Sequence changes in a minibinder against acyl-CoA thioester hydrolase

The target is acyl-CoA thioester hydrolase, with the sequence: MTQSIPHAFPIGIDPADIDFMGHVNNASYLKWVQDAVVSHWQKLAPAEAVASHLWVALKHEITYRKPTFLGDDVIATVLLEKVQGARAFYATVIRRGEEVLAEVKSSWCCLDAETLKPARLARDIVEQFFQRGDAPMPATGLVERR

The starting minibinder has the sequence: QTLAEYLRQLSPQDRSLVTSQISQNRAMKEFDADFDSEMTVIIEPVFEDEDEDEFPGGATGVYVQVTIKTDEQTQNFLYIFDLEGDDDDQ

A model of the two together, with the target as the first chain:
Amino acid sequence: MTQSIPHAFPIGIDPADIDFMGHVNNASYLKWVQDAVVSHWQKLAPAEAVASHLWVALKHEITYRKPTFLGDDVIATVLLEKVQGARAFYATVIRRGEEVLAEVKSSWCCLDAETLKPARLARDIVEQFFQRGDAPMPATGLVERR
Amino acid sequence: QTLAEYLRQLSPQDRSLVTSQISQNRAMKEFDADFDSEMTVIIEPVFEDEDEDEFPGGATGVYVQVTIKTDEQTQNFLYIFDLEGDDDDQ
Repeated sequence: MTQSIPHAFPIGIDPADIDFMGHVNNASYLKWVQDAVVSHWQKLAPAEAVASHLWVALKHEITYRKPTFLGDDVIATVLLEKVQGARAFYATVIRRGEEVLAEVKSSWCCLDAETLKPARLARDIVEQFFQRGDAPMPATGLVERR
Repeated sequence: QTLAEYLRQLSPQDRSLVTSQISQNRAMKEFDADFDSEMTVIIEPVFEDEDEDEFPGGATGVYVQVTIKTDEQTQNFLYIFDLEGDDDDQ
């Protein structure tokens, strides 16, 4: 595994999230992160994996850089940094154009959809989130197979 | 219907979202966002059995740490919110 595949997720700003100060409530940033991470999973994982797995947010670390206003064109860029068993670690950057509005690190637990207990992510599923290393590697192009 | 009962009716992903929104709203009632300073919020669930490394089916509370960093100082604020005993907020 050499490079995480980024996911750009457009943020829909709800007018109800604008507080009396005229900017988006800071709590809304967490909803954006969760929606963006789930969207990333649903886009890259095989359909069978999406149907059989659920995600629970465990930890968010959010650094707030700039306020968000109604009418802003906001995009969250999501990267899967690593997986350790049932846990996935994500980085998300929320931007308005080239301006960083917030930087987020989050961790998640994967559950089996039927038992609701932690489920280890299979390596072949994890590999869908990374570009194959075969272009820069002289070897086989089968790196990260389990 | 209690908050805990409502949360159990949701999918795990919807439950995680609602729990995160509830914890953020409570933390944000303690202070306004400060975009003139570097503010970092760390939010993580608290489970009843603190000796377990196992997850998750539902948090009983949320731990929130707010760090505010300026050129002159760094301040940290720590909060714990109890989700299951919080029927008054429904």

All structures and binding outcomes described here are computed predictions, not laboratory measurements.

The first change, F55D, likely makes the binder looser than the starting design, which remains the running best. The binder's Phe55 lies in a loop and only grazes target Pro118, yet with aspartate in its place the complex can no longer be modelled reliably. So slight a contact does not by itself explain the loss.

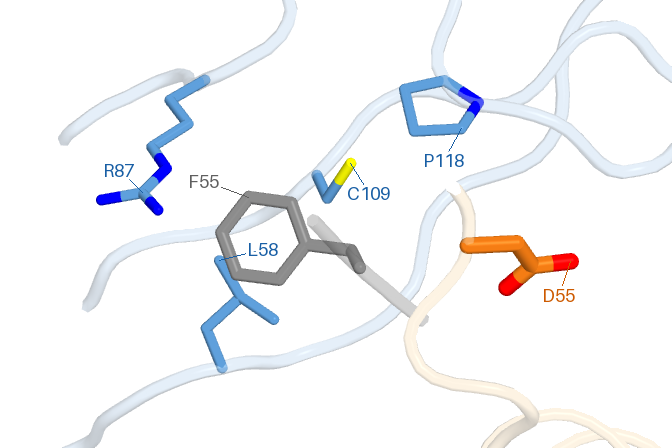
F55D laid onto the earlier pose, with the old side chain in gray, the new one in orange, and target Leu58, Arg87, Cys109 and Pro118 in blue. Here and below, any dashes link polar atoms that lie close in one sampled model; the text counts only contacts that most of the models share.

The binder with P56G is a weaker predicted hit than the running best. Pro56, in the same binder loop, rests against target Cys109 and Pro118, whereas the glycine mutant has no well-defined placement. Glycine removes both a nonpolar ring and a restraint on the backbone, and either loss could loosen the loop's hold.

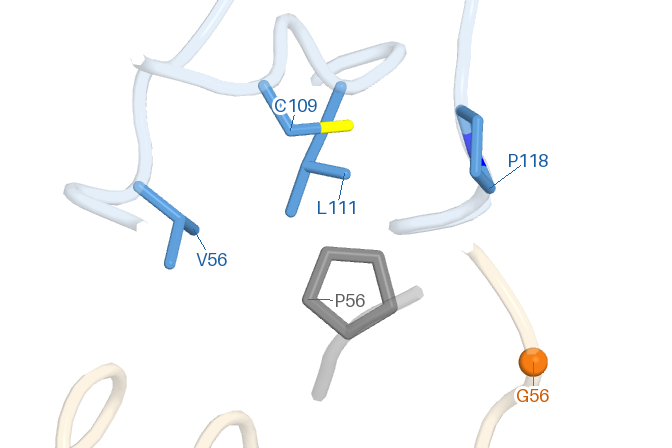
P56G laid onto the earlier pose, beside target Val56, Cys109, Leu111 and Pro118.

The mutant bearing F55L is predicted to underperform the running best. Leucine keeps the binder's loop position hydrophobic, but the light touch of Phe55 on target Pro118 again gives way to an uncertain pose. In the starting design, hydrophobicity alone seems insufficient to replace the ring.

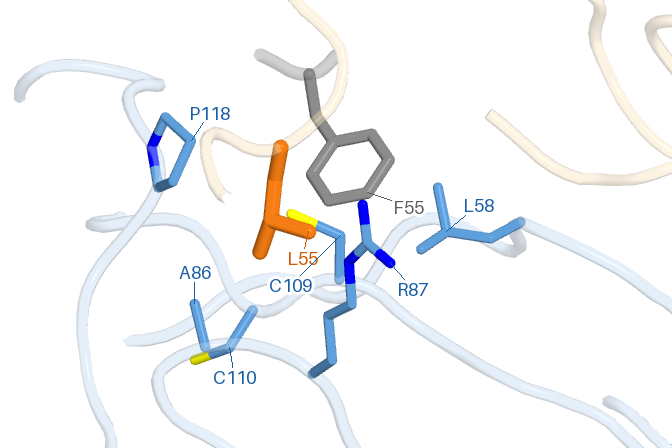
F55L with target residues including Leu58, Arg87, Cys109 and Pro118.

With L17F, computed binding comes out about equal to that of the running best. Leu17, on the binder's second helix, lies against Gln34 of a target helix, and phenylalanine keeps this contact while also reaching target Lys31. There appears to be room for the larger ring but little to gain from it, and the change is not kept.

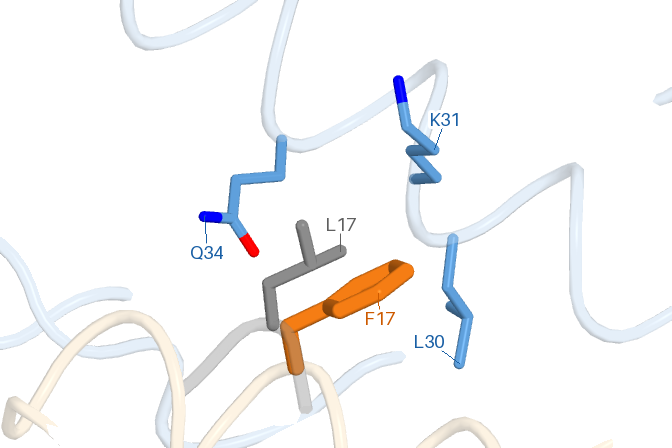
L17F with target Leu30, Lys31 and Gln34.

Against the target, the Q21E mutant is expected to perform on par with the running best. Gln21, a turn further along the binder helix, brushes target Lys31. Glutamate could in principle pair with that lysine, but it forms no lasting target contact, which may be why the charge brings no benefit. Glutamine stays.

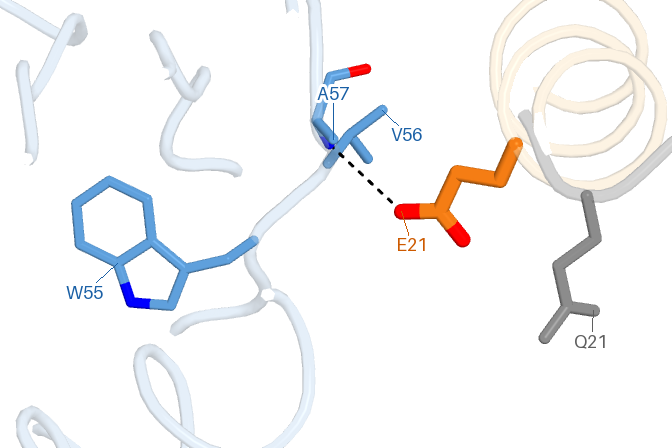
Q21E with the old binder laid onto the new pose, showing target Trp55, Val56 and Ala57.

The modelled interaction between the target and the S37V mutant suffers. Ser37 sits in the loop before the binder's first strand and scarcely meets target Tyr64; with valine, the binder cannot be placed with confidence. The contact offers little explanation, although a β-branched side chain may disfavor the shape of this loop.

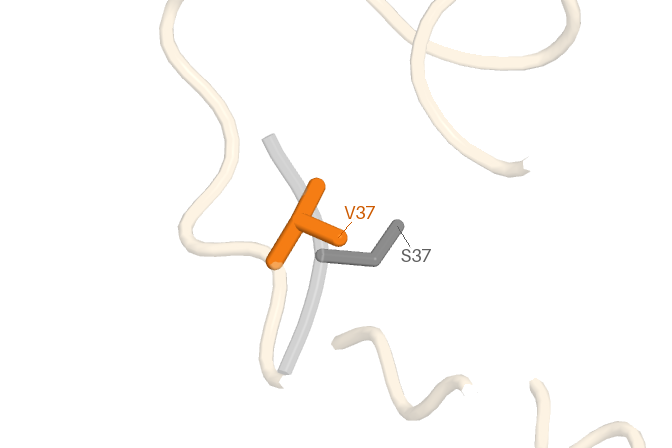
S37V, with no target residue close enough to be drawn.

L17M likely gives a looser binder than the running best. The packing of binder Leu17 against target Gln34 is replaced by an unresolved pose. Since phenylalanine is tolerated here, size is unlikely to be the problem, and the greater flexibility of methionine is one possible cause.

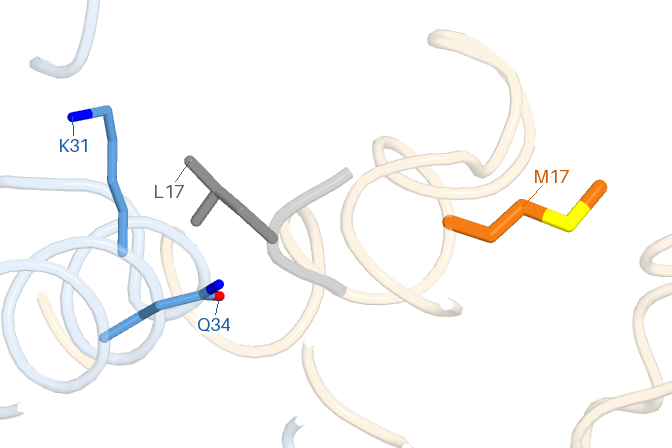
L17M laid onto the earlier pose, beside target Lys31 and Gln34.

The binder with M39T is predicted to be a weaker hit than the running best. Met39, in the binder's first strand, forms a backbone hydrogen bond with target Tyr64 and also packs against it, while the threonine mutant yields no dependable pose. Threonine generally suits strands, so the likelier difficulty is that its short, branched side chain cannot lie along the tyrosine as methionine does.

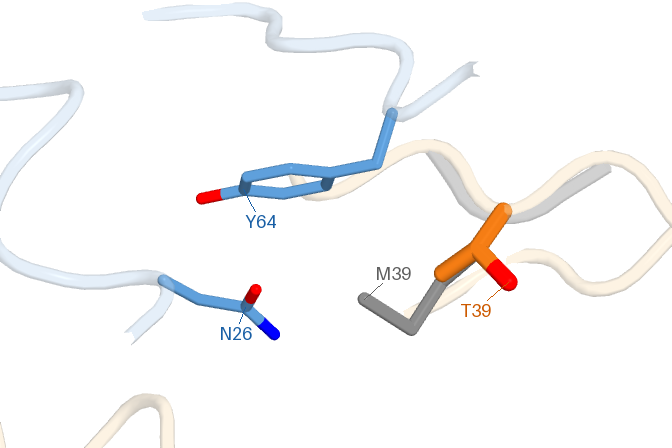
M39T with target Asn26 and Tyr64.

The mutant bearing Q24W outperforms the running best by a wide predicted margin and takes its place. Gln24, on the binder's second helix, touches target Leu30 and hydrogen bonds to target Tyr64. Tryptophan instead packs against target Asn26 and Tyr64, and the binder shifts. Binder Pro12 now meets target Val56, and binder Gln13 meets target Gln34 and Ala57, while binder Met28 and Phe35 leave target Asn26 and Lys66, respectively. The gain may come from the repositioning that follows the loss of glutamine, and need not belong to the indole ring itself.

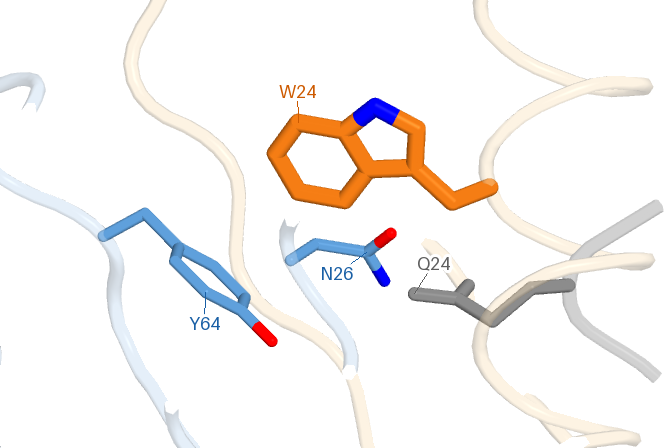
Q24W with the old binder laid onto the new pose, showing target Asn26 and Tyr64.

With Q13W added, predicted binding comes out weaker than for the running best. Binder Gln13, early in the second helix, fits against target Gln34 and Ala57 and hydrogen bonds to the backbone of target Trp55. Tryptophan additionally reaches target Leu30, Lys31 and His60 and still hydrogen bonds with Gln34, but gives up the bond to Trp55. Elsewhere, binder Pro12 and Met39 lose their packing on target Val56 and Tyr64, and binder Ser20 loses a hydrogen bond to target Asn26. The bulky ring apparently gains local contact at the expense of the wider fit.

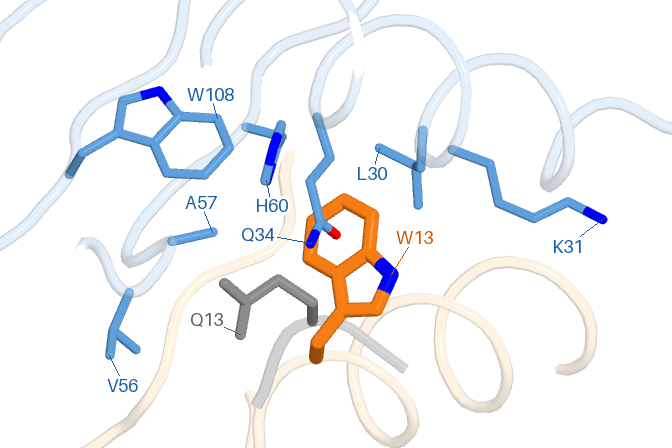
Q13W with target residues including Leu30, Lys31, Gln34, Ala57 and His60.

Against the target, the W24T mutant is computed to perform on par with the running best. Binder Trp24 packs against target Asn26 and Tyr64, whereas threonine only skims Asn26, and the hydrogen bond from binder Ser20 to that asparagine disappears. That this costs so little suggests that the earlier gain owes more to replacing glutamine than to aromatic packing. Trp24 is retained.

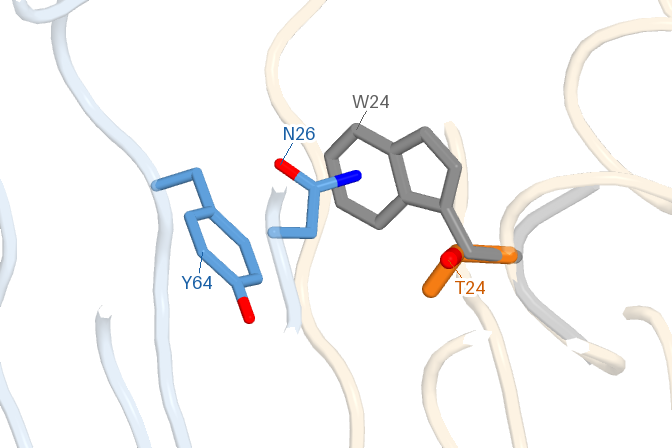
W24T with target Asn26 and Tyr64.

The predicted interaction between the target and the Q21I mutant suffers severely. In the running best, binder Gln21 lies against target Ala27; isoleucine contacts target Leu30 instead, and the pose moves. Binder Pro12 trades target Val56 for Leu111 and Leu116, and binder Ser16 gains a hydrogen bond to the backbone of target Ala57, but binder Gln13 loses both its packing and its hydrogen bond with target Gln34. Given the earlier tolerance of glutamate, this helical position may prefer a long polar side chain to a β-branched hydrophobic one.

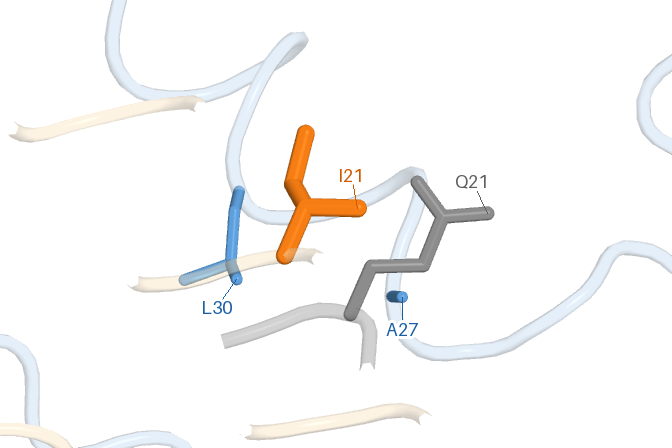
Q21I with the old binder laid onto the new pose, showing target Ala27 and Leu30.

P45S likely makes the binder tighter than the running best, and it is carried forward alongside Q24W. Pro45, in the binder's first strand, rests on target Leu58, whereas serine forms a backbone-to-backbone hydrogen bond with that residue. Proline has no amide hydrogen to donate, so replacing it plausibly lets the pairing of binder and target strands run further. The binder helix also adjusts: its Pro12 moves from target Val56 to Leu111 and Leu116, and its Gln13 packs against target Trp55 while giving up contact with Ala57 and a backbone hydrogen bond to Gln34.

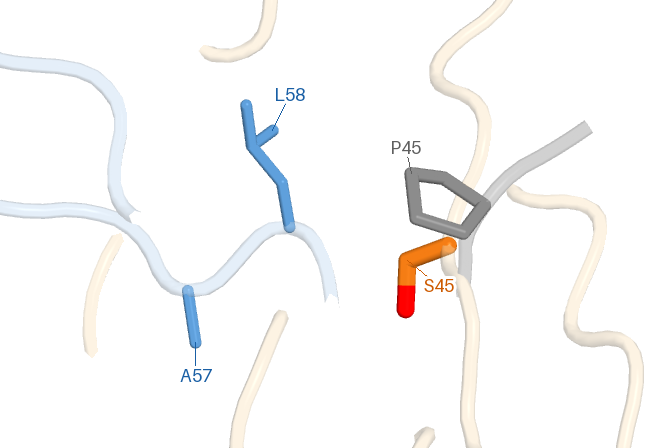
P45S with target Ala57 and Leu58.

The binder with F55D, now made on the Q24W+P45S background, is a predicted hit comparable to the running best. Here binder Phe55 lies across target Leu116, Lys117 and Pro118, and aspartate exchanges that packing for a salt bridge to Lys117, while binder Phe35 picks up target Asn26. The charge pair may offset the lost packing, or the improved interface may depend less on this loop than the starting design does. The change is not kept, but it shows how an outcome can depend on the surrounding design.

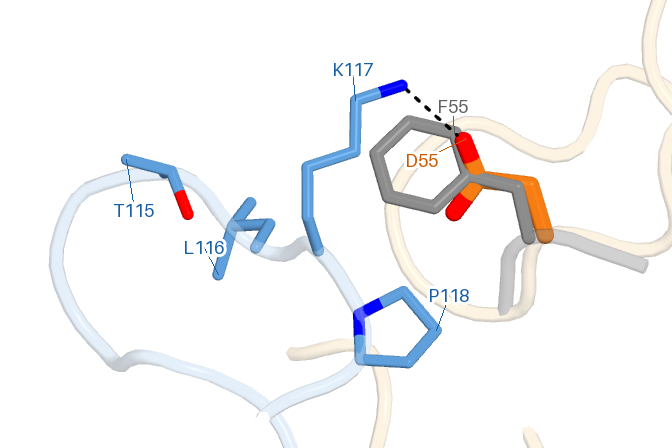
F55D with target Thr115, Leu116, Lys117 and Pro118.

The mutant bearing I43S is predicted to underperform the running best by a large margin. Ile43, in the binder's first strand, packs against target Leu30 and shares a backbone hydrogen bond with target His60. Serine holds neither contact, the pose shifts, and binder Pro12 parts from target Leu111 and Leu116, as does binder Gln13 from target Trp55. Serine has the same backbone groups, so isoleucine's hydrophobic packing and preference for strands are probably what hold them in position.

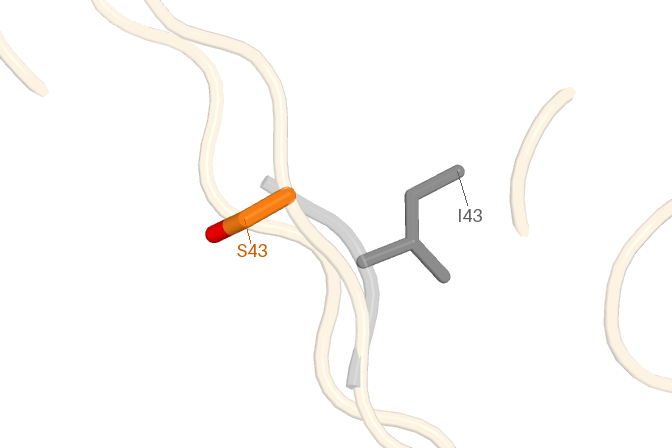
I43S with the old binder laid onto the new pose and no target residue close enough to be drawn.

With M39Q, modelled binding comes out about equal to that of the running best, which keeps its methionine. Glutamine preserves both the backbone hydrogen bond and the packing that binder Met39 makes with target Tyr64. Together with the threonine result, although that comes from the starting design, this suggests that side-chain length and shape matter more here than hydrophobicity.

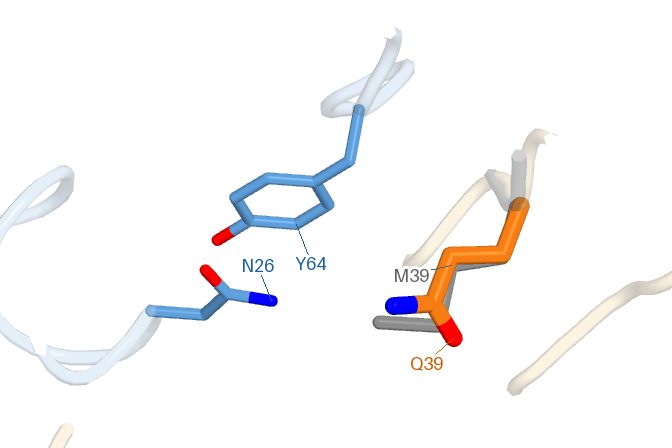
M39Q with target Asn26 and Tyr64.

Against the target, the S45V mutant is expected to perform on par with the running best. Valine keeps the backbone hydrogen bond of binder Ser45 to target Leu58 and adds packing against it, and binder Trp24 gains a hydrogen bond to target Tyr64. The similar showing of two such different side chains supports the inference that the backbone bond is what counts. Serine is retained.

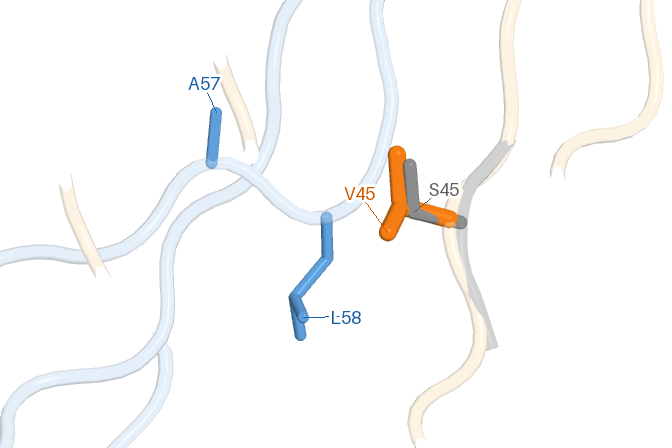
S45V with target Ala57 and Leu58.

The computed interaction between the target and the I43R mutant suffers greatly. Where binder Ile43 engages target Leu30 and His60, arginine leaves the binder without a trustworthy placement. A long, charged side chain is probably ill suited to packing on Leu30, and nearby target Lys59 may repel it. Both a small polar residue and a large charged one thus fare poorly here.

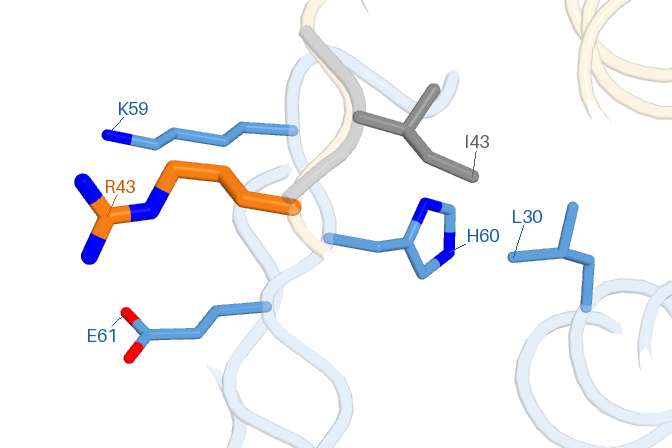
I43R laid onto the earlier pose, beside target Leu30, Lys59, His60 and Glu61.

The best design overall is Q24W+P45S, which has a confidently modelled interface and is predicted to bind far better than the starting design. Its sequence is: QTLAEYLRQLSPQDRSLVTSQISWNRAMKEFDADFDSEMTVIIESVFEDEDEDEFPGGATGVYVQVTIKTDEQTQNFLYIFDLEGDDDDQ

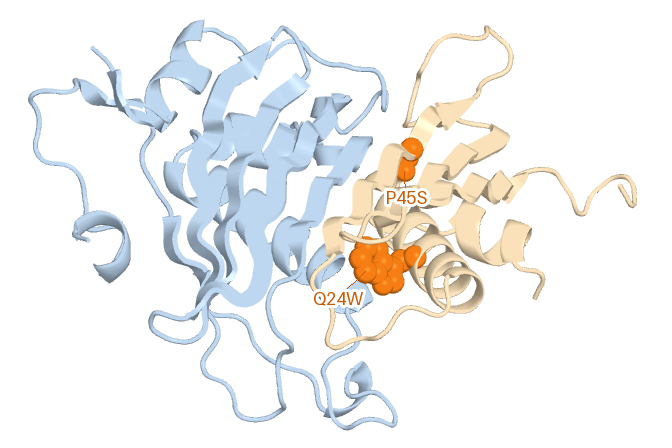
The final complex, with the target in pale blue, the binder in pale orange and the side chains changed by Q24W+P45S as orange spheres.

The predictions favor a binder that pairs a strand with the target's, through backbone hydrogen bonds from binder positions 39, 41, 43 and 45 to target Tyr64, Ile62, His60 and Leu58, respectively. Position 43 appears to need a hydrophobic side chain such as isoleucine against target Leu30, and serine and arginine are best avoided. Position 45 benefits from a free backbone amide, which serine and valine supply and proline cannot. Position 39 accepts the long side chains of methionine or glutamine, while threonine is disfavored.

On the binder's second helix, the predictions favor glutamine over tryptophan at 13, leucine or phenylalanine over methionine at 17, glutamine over isoleucine at 21, and tryptophan or threonine over glutamine at 24. In its loops, they support keeping Ser37 and Pro56, with phenylalanine the safer choice at 55, where aspartate is tolerated only in the improved design. Binder Glu38 and Glu54 flank the final interface with salt bridges to target Arg65 and Arg87, though no mutant tests them. Throughout, added side-chain contact is a poor guide to predicted binding, and the favored designs keep the strand paired and the helix seated beside it.